Mutations in an antibody Fv directed at a LacI family regulator

The target is a LacI family transcriptional regulator from Spirochaetia: MTATGGYQATKTLISRGKIPTAIFCSNDTVAMGVLKALDEAGIHVPNDLSLIGFDNIEATAFTKPALTTIDIPKRDLGRLAVKTLLDRIESKRTFPISVRLPFTLIRRESCKEVADE

The starting Fv, numbered sequentially along each chain, is: VH: EVQLQESGPSLVKPSQTLSLTCSVTGDSVTNDAWSWIRKFPGNKLEYMGYIFRFGSPYYHPSLKSRISITRDTSKNQYYLQLNSVTTEDTATYYCASGAGDVWGAGTTVTVSS VL: DIVLTQSPATLSVTPGDSVSLSCRASQSVGSELHWYQQKSHESPRLLIKYATQLMSGIPSRFSGSGSGTDFTLSINSVETEDFGMYFCQQAYDPPPTFGGGTKLEIK

Structure prediction before any mutation:
Amino acid sequence: MTATGGYQATKTLISRGKIPTAIFCSNDTVAMGVLKALDEAGIHVPNDLSLIGFDNIEATAFTKPALTTIDIPKRDLGRLAVKTLLDRIESKRTFPISVRLPFTLIRRESCKEVADE
Amino acid sequence: EVQLQESGPSLVKPSQTLSLTCSVTGDSVTNDAWSWIRKFPGNKLEYMGYIFRFGSPYYHPSLKSRISITRDTSKNQYYLQLNSVTTEDTATYYCASGAGDVWGAGTTVTVSS
Amino acid sequence: DIVLTQSPATLSVTPGDSVSLSCRASQSVGSELHWYQQKSHESPRLLIKYATQLMSGIPSRFSGSGSGTDFTLSINSVETEDFGMYFCQQAYDPPPTFGGGTKLEIK
Repeated sequence: MTATGGYQATKTLISRGKIPTAIFCSNDTVAMGVLKALDEAGIHVPNDLSLIGFDNIEATAFTKPALTTIDIPKRDLGRLAVKTLLDRIESKRTFPISVRLPFTLIRRESCKEVADE
Repeated sequence: EVQLQESGPSLVKPSQTLSLTCSVTGDSVTNDAWSWIRKFPGNKLEYMGYIFRFGSPYYHPSLKSRISITRDTSKNQYYLQLNSVTTEDTATYYCASGAGDVWGAGTTVTVSS
Repeated sequence: DIVLTQSPATLSVTPGDSVSLSCRASQSVGSELHWYQQKSHESPRLLIKYATQLMSGIPSRFSGSGSGTDFTLSINSVETEDFGMYFCQQAYDPPPTFGGGTKLEIK
């Protein structure tokens, strides 16, 4: 997933006239592309829509607005990814597996509260 | 069933402001994006802009300096305002849903002295 | 802006003929290409969205194909009610733009 991919996907949503009030990106790099496309169109984050990234990369504290994101245990994820790849290669596994890891919401400036009522 | 109906003047003088209303029935104006599209003599269609569900507009860059699209949720209407018109703004003006699956009947506006 | 070039500008046919209308984009629009029909004194009517998806209530003699830059609207066995203008429209990159249209007329 790339920033350019997020940028273009957002431009397409703008062209369709179907921008949601919240976007959850697969990762922070994609979210930066989304921010660029929204800014060019005059769509304001968080006032017009909320934007959430994933990974909590360092740059998310310095974007405008600073990006709300999800922090994951990167060390544990890396270990499991390597183990899962090696398991698939060595065992010739043909079915997918799922692993669940804890995450932490890192609240910054790119989301606003939904009004109850 | 969603229905759209344009209303406004059929004749506007150059340099004046063109103002059109689109009345929406069968859905709330806040539940979709709503657009203004015009068709020039010679069958050229132009997407002028739209208003998103959250109330902010997007405008065609060539019109940005003189166009305004707004809405009134209590009346379930949205509006086009085009300032400083010239004879080149003579066209049939349509309102349409964001998906383009519902269109008004269109209103022809002539810009002439 | 993405320019859409429709050809031919006019297509004269007899009812019962099968026809294809071309739309070419100045850059790839993926599958973000829609087809509209507009008959005299009517508003445009969405026929096909996302290059291939026939809208509810549109006769099955209409179909769309293509992706990227080259798109085709096909009408199998044209009926008298099909005469009018056909426009393609892209929604890949803002602002959305329309092609110049193809007039389908009776021979």

All structures and binding outcomes described here are computed predictions, and none comes from an experiment.

The first mutant, light Tyr50→Gln, replaces a ring that rests against target Arg16. Predicted affinity is essentially unchanged, and the starting design remains the parent sequence. Gln50 only grazes Arg16, suggesting that the ring contributes little.

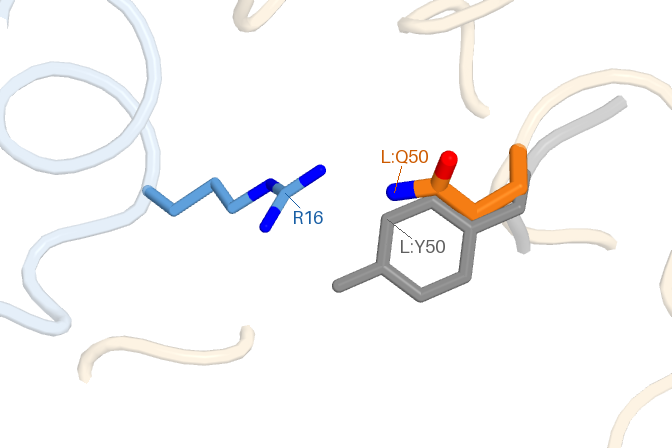
Light Tyr50→Gln beside target Arg16, with the old side chain gray, the new one orange and the target blue. The close-ups each come from a single predicted structure, whose polar contacts are dashed; the description keeps to bonds found in a majority of the models.

Light Tyr92→Asp/Asp93→Leu alters two neighbors: Tyr92 contacts target Gln8 and makes backbone hydrogen bonds to Gln8 and Thr12, while Asp93 pairs with target Lys11 and bonds through its backbone to Ser15. The mutant ranks far lower and is dropped. Neither new residue can be placed reliably. Losing the Lys11 salt bridge may contribute, but the two effects cannot be separated.

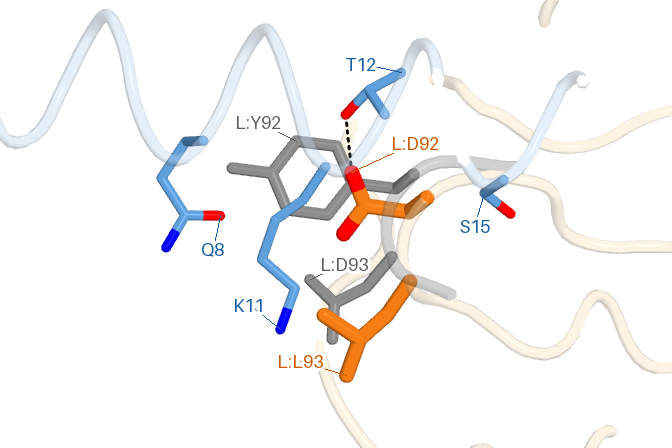
Light Tyr92→Asp/Asp93→Leu with target Gln8, Lys11, Thr12 and Ser15.

Heavy Gly98→Glu adds a side chain where glycine only brushes target Arg16. Predicted affinity decreases, so glycine stays. Glu98 lies against target Arg16 and Gly17, but light Ala91 and Asp93 lose contacts with target Ser15, possibly because the added bulk disturbs the fit.

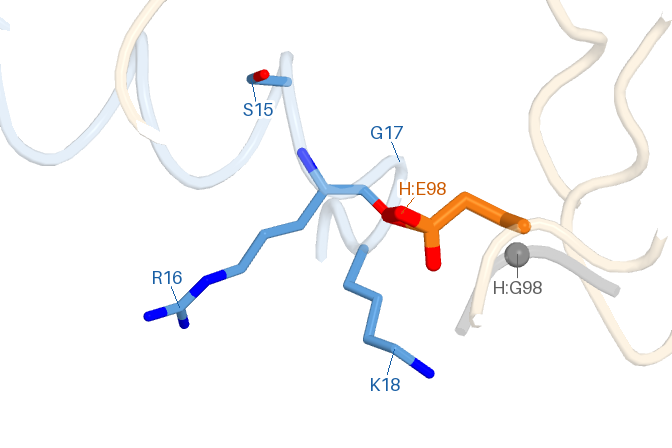
Heavy Gly98→Glu with target Ser15, Arg16, Gly17 and Lys18.

Heavy Arg53→His replaces a residue with no persistent target contact. This mutant is a better predicted binder and becomes the parent sequence. His53 hydrogen-bonds to the backbone of target Ile19 and touches Thr21, so a compact polar ring appears to suit this loop better than a long, flexible cation.

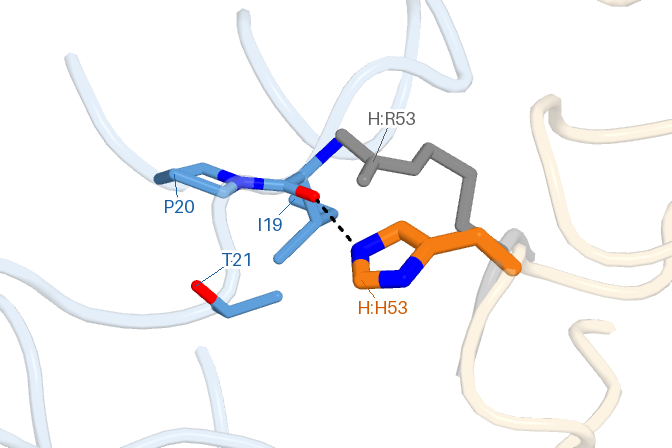
Heavy Arg53→His with target Ile19, Pro20 and Thr21.

Heavy Ser56→Ala/Pro57→Arg removes a serine hydrogen-bonded to target Asp48 and a proline that skims target Ala41. The pair is predicted to bind more weakly and is discarded. Both new residues make only marginal contact, and heavy His53 loses its bond to target Ile19. The missing hydrogen bonds probably outweigh a new contact between heavy Ala99 and target Arg16.

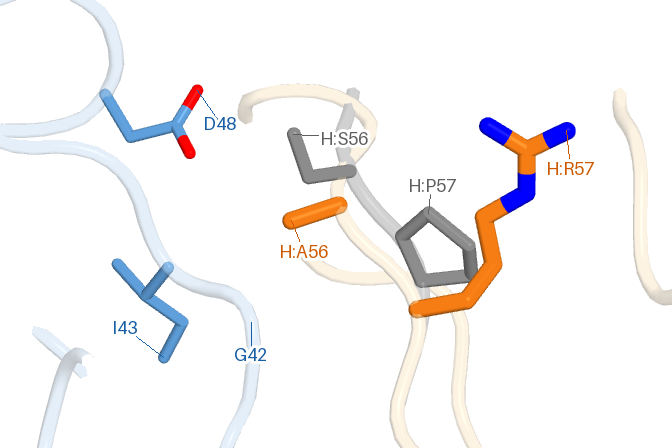
Heavy Ser56→Ala/Pro57→Arg with target Gly42, Ile43 and Asp48.

In heavy Asp101→Glu/light Ala91→Val, the original aspartate has no stable target contact, while the alanine touches target Ser15 and Arg16. Predicted affinity increases, and both mutations enter the parent sequence. The longer Glu101 forms a salt bridge with target Lys18, Val91 keeps the alanine's contacts, and light Pro96 now meets Ser15. Better charge pairing, snugger packing or both could be responsible.

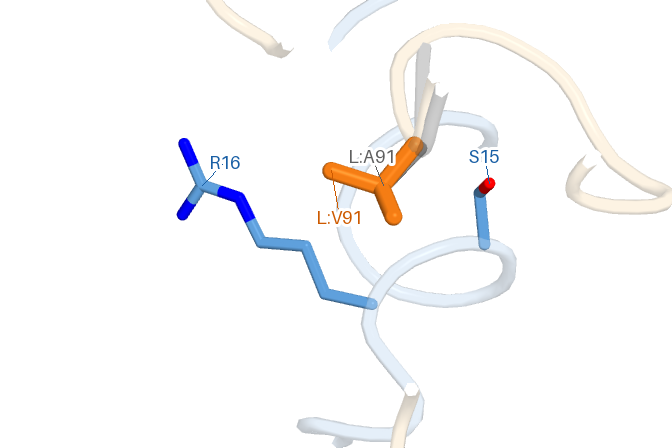
Light Ala91→Val with target Ser15 and Arg16.

Light Pro94→Gln changes a residue nestled against target Lys11, Ile14 and Ser15. The result is a much poorer predicted binder, and proline is retained. Gln94 gains a backbone hydrogen bond to Ser15 but leaves Lys11, light Val91 loses its bond to Ser15, and the Fv shifts on the target. Proline's rigidity likely holds this loop in shape.

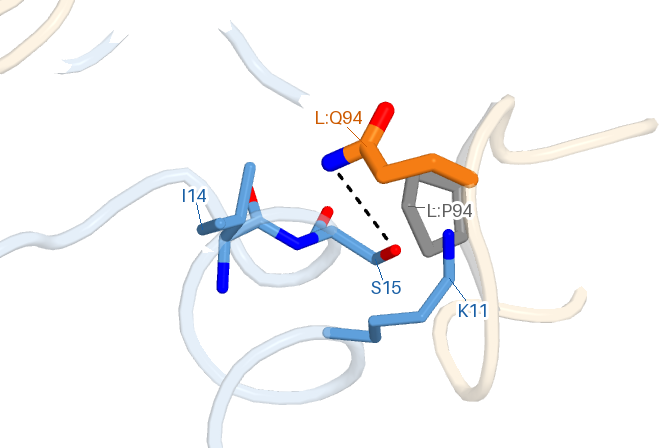
Light Pro94→Gln with target Lys11, Ile14 and Ser15.

Heavy His53→Tyr/light Val91→Ala enlarges the ring at target Ile19 and Thr21 and reverts the valine at target Ser15 and Arg16. It ranks far below the parent sequence and is set aside. Tyr53 bonds to the backbone of target Ile19, Pro20 and Thr21, yet Ala91 loses Arg16 and heavy Glu101 loses target Lys18. The extra hydrogen bonds seem not to repay such losses, though neither mutation can be blamed alone.

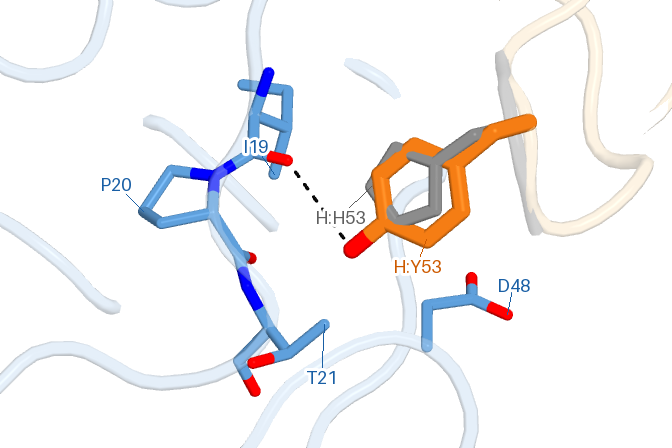
Heavy His53→Tyr with target Ile19, Pro20, Thr21 and Asp48.

Light Asp93→Ser removes the charge paired with target Lys11. Predicted affinity holds about level, and aspartate stays. Ser93 hydrogen-bonds to Lys11 and, through its backbone, to target Ser15, which may offset the lost salt bridge and the Ser15 contacts given up by light Val91 and Pro94.

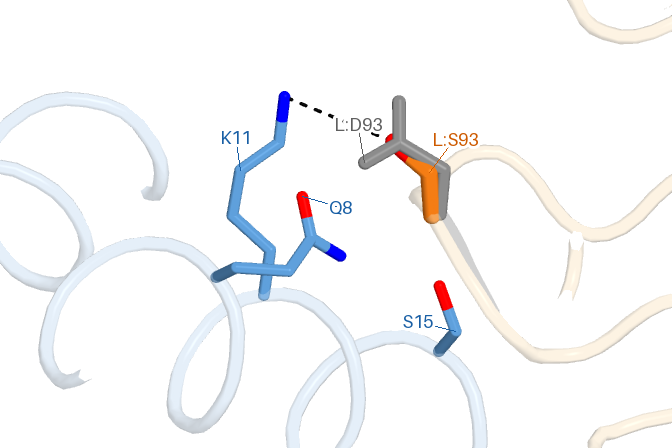
Light Asp93→Ser with target Gln8, Lys11 and Ser15.

Light Val29→Ile enlarges a residue with no lasting target contact. The mutant ranks about the same and is not kept. Ile29 also stays off the target, and backbone hydrogen bonds gained by light Tyr92 and Asp93 bring no evident benefit.

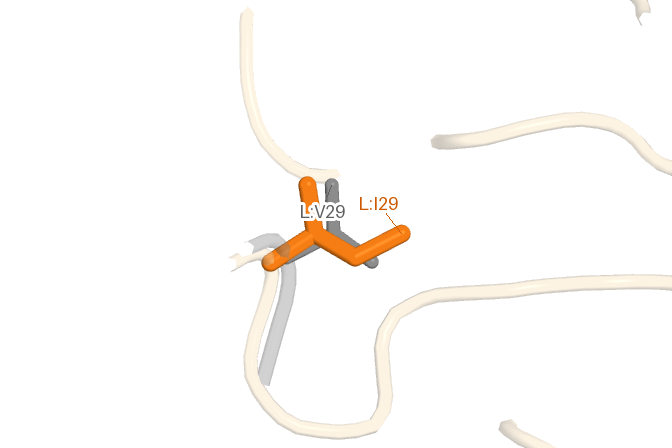
Light Val29→Ile, with no target residue near enough to show.

Heavy Ala33→Ser adds a hydroxyl to a side chain lying against target Gly17. Predicted binding is similar, leaving the parent sequence unchanged. Ser33 keeps the contact and bonds to the Gly17 backbone, perhaps gaining only what it costs to strip water from the hydroxyl.

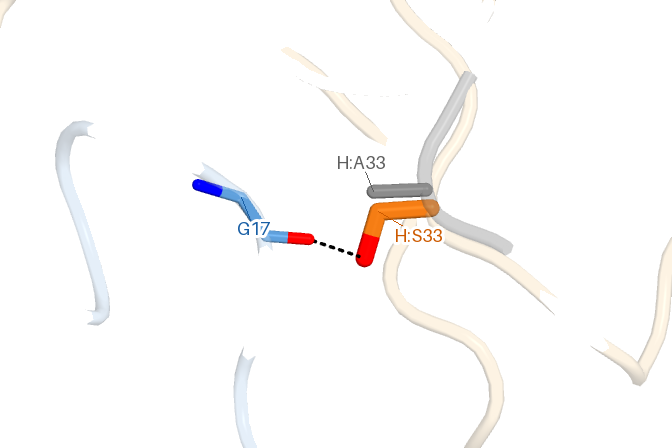
Heavy Ala33→Ser with target Gly17.

Heavy Tyr50→Met exchanges another residue touching target Gly17. The mutant is predicted to bind more tightly and becomes the parent sequence. Met50 still touches Gly17, while light Asp93 regains a backbone bond to target Ser15 and light Val91 and Pro94 lose contacts there. A flexible side chain may fit more easily, but the contacts do not clearly explain the gain.

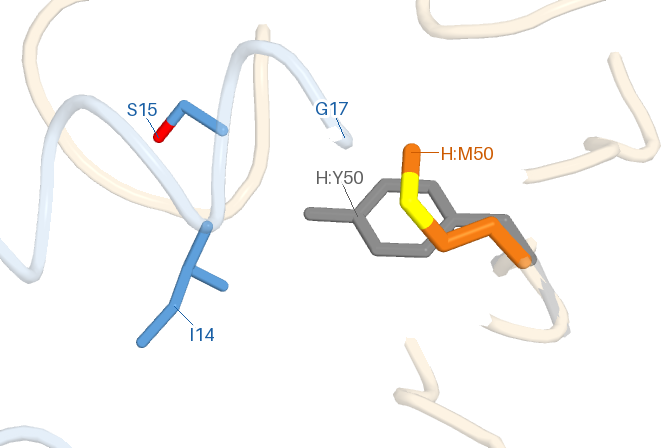
Heavy Tyr50→Met with target Ile14, Ser15 and Gly17.

Heavy Tyr58→Asp/Gly98→Asp replaces a ring covering target Ile14 and Ala41 and the glycine near target Arg16. Predicted affinity decreases sharply, and neither mutation is kept. Asp58 scarcely reaches the hydrophobic patch. Asp98 pairs with target Lys18, but heavy Asp32 loses that same partner, and bonds to target Asp48 and Lys11 disappear. Lost packing and crowded negative charge are both plausible causes.

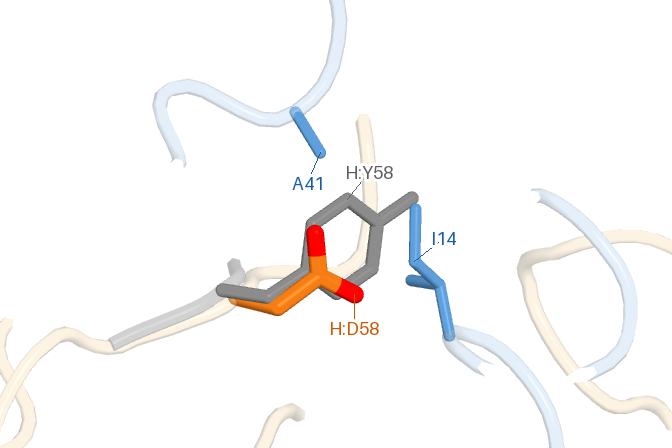
Heavy Tyr58→Asp with target Ile14 and Ala41.

Light Pro96→Lys alters a residue resting on target Ser15. This mutant ranks lower, so proline remains. Lys96 bonds to the Ser15 backbone, but neighboring contacts rearrange and light Pro94 loses target Ile14, suggesting that Pro96 helps position the loop.

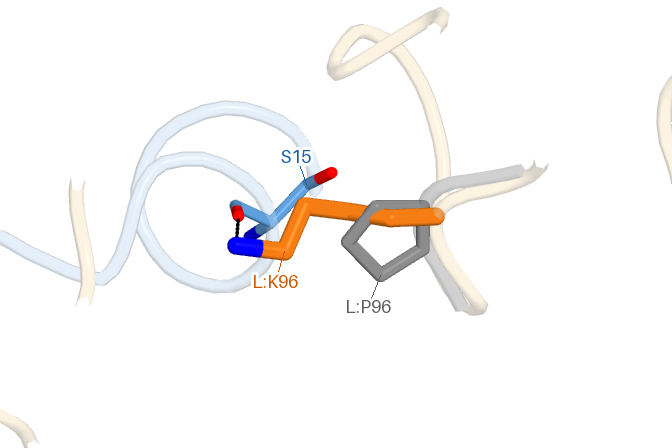
Light Pro96→Lys with target Ser15.

Light Tyr50→Leu puts an aliphatic side chain in place of the ring against target Arg16. It is a comparable predicted binder and is not adopted. Like glutamine, leucine hardly reaches Arg16, again implying that this contact is dispensable.

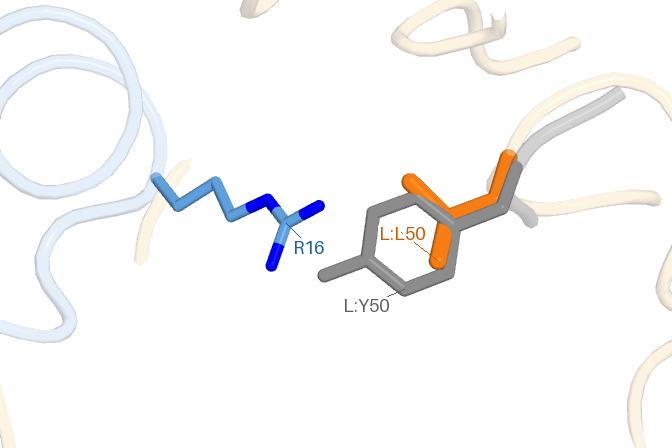
Light Tyr50→Leu with target Arg16.

Light Pro94→Arg/Pro96→Ser replaces one proline contacting target Lys11 and Ile14 and another contacting Ser15. The mutant is predicted to bind far more weakly and is rejected. Arg94 touches target Ile14, Ser15 and Ala41, Ser96 makes no consistent contact, and heavy Ser56 and Tyr58 lose target Asp48 and Ala41, respectively. A loss of loop shape would fit the earlier proline mutants.

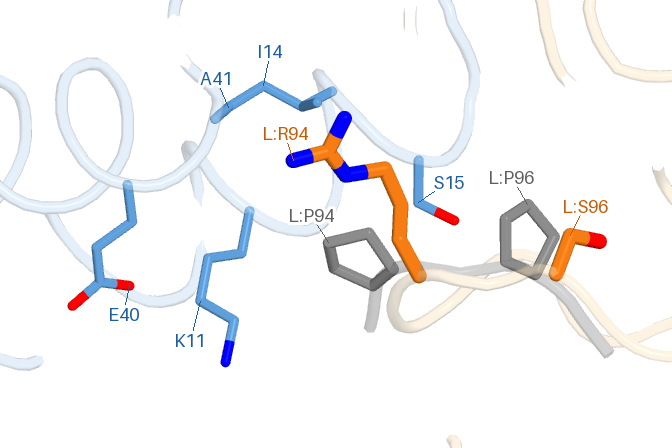
Light Pro94→Arg/Pro96→Ser with target Lys11, Ile14, Ser15, Glu40 and Ala41.

The best design carries heavy Tyr50→Met/Arg53→His/Asp101→Glu and light Ala91→Val. It ranks far higher than the start, and its interface is modelled with confidence. Its sequence is: VH: EVQLQESGPSLVKPSQTLSLTCSVTGDSVTNDAWSWIRKFPGNKLEYMGMIFHFGSPYYHPSLKSRISITRDTSKNQYYLQLNSVTTEDTATYYCASGAGEVWGAGTTVTVSS VL: DIVLTQSPATLSVTPGDSVSLSCRASQSVGSELHWYQQKSHESPRLLIKYATQLMSGIPSRFSGSGSGTDFTLSINSVETEDFGMYFCQQVYDPPPTFGGGTKLEIK

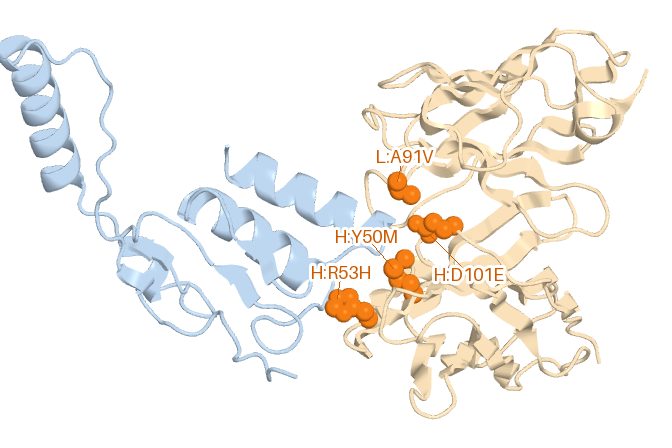
The final complex, with the target pale blue, the Fv pale orange and the side chains that differ from the start as orange spheres.

Against this target, the predictions favor a binder that holds both the helix ending at Arg16 and the adjoining loops. On the helix, they favor rigid prolines at light 94 and 96, a polar partner for target Lys11 at light 93, and valine at light 91 together with heavy Glu101, which reaches target Lys18. On the loops, they favor methionine at heavy 50 against target Gly17 and histidine at heavy 53 against the target Ile19 backbone.

Paired mutations also suggest keeping the heavy Ser56 hydroxyl for target Asp48, the heavy Tyr58 ring over target Ile14 and Ala41, and light Tyr92 at target Gln8. Heavy Phe52 and Phe54 cover target Ile19 and Ile43, and heavy Asp32 and light Glu32 pair with target Lys18 and Arg16, respectively, though these positions are untested. Light 29, light 50 and heavy 33 tolerate the mutations tried. The predictions disfavor replacing light Pro94 or Pro96, placing an acid at heavy 98, and adding local contacts at the expense of the surrounding interface.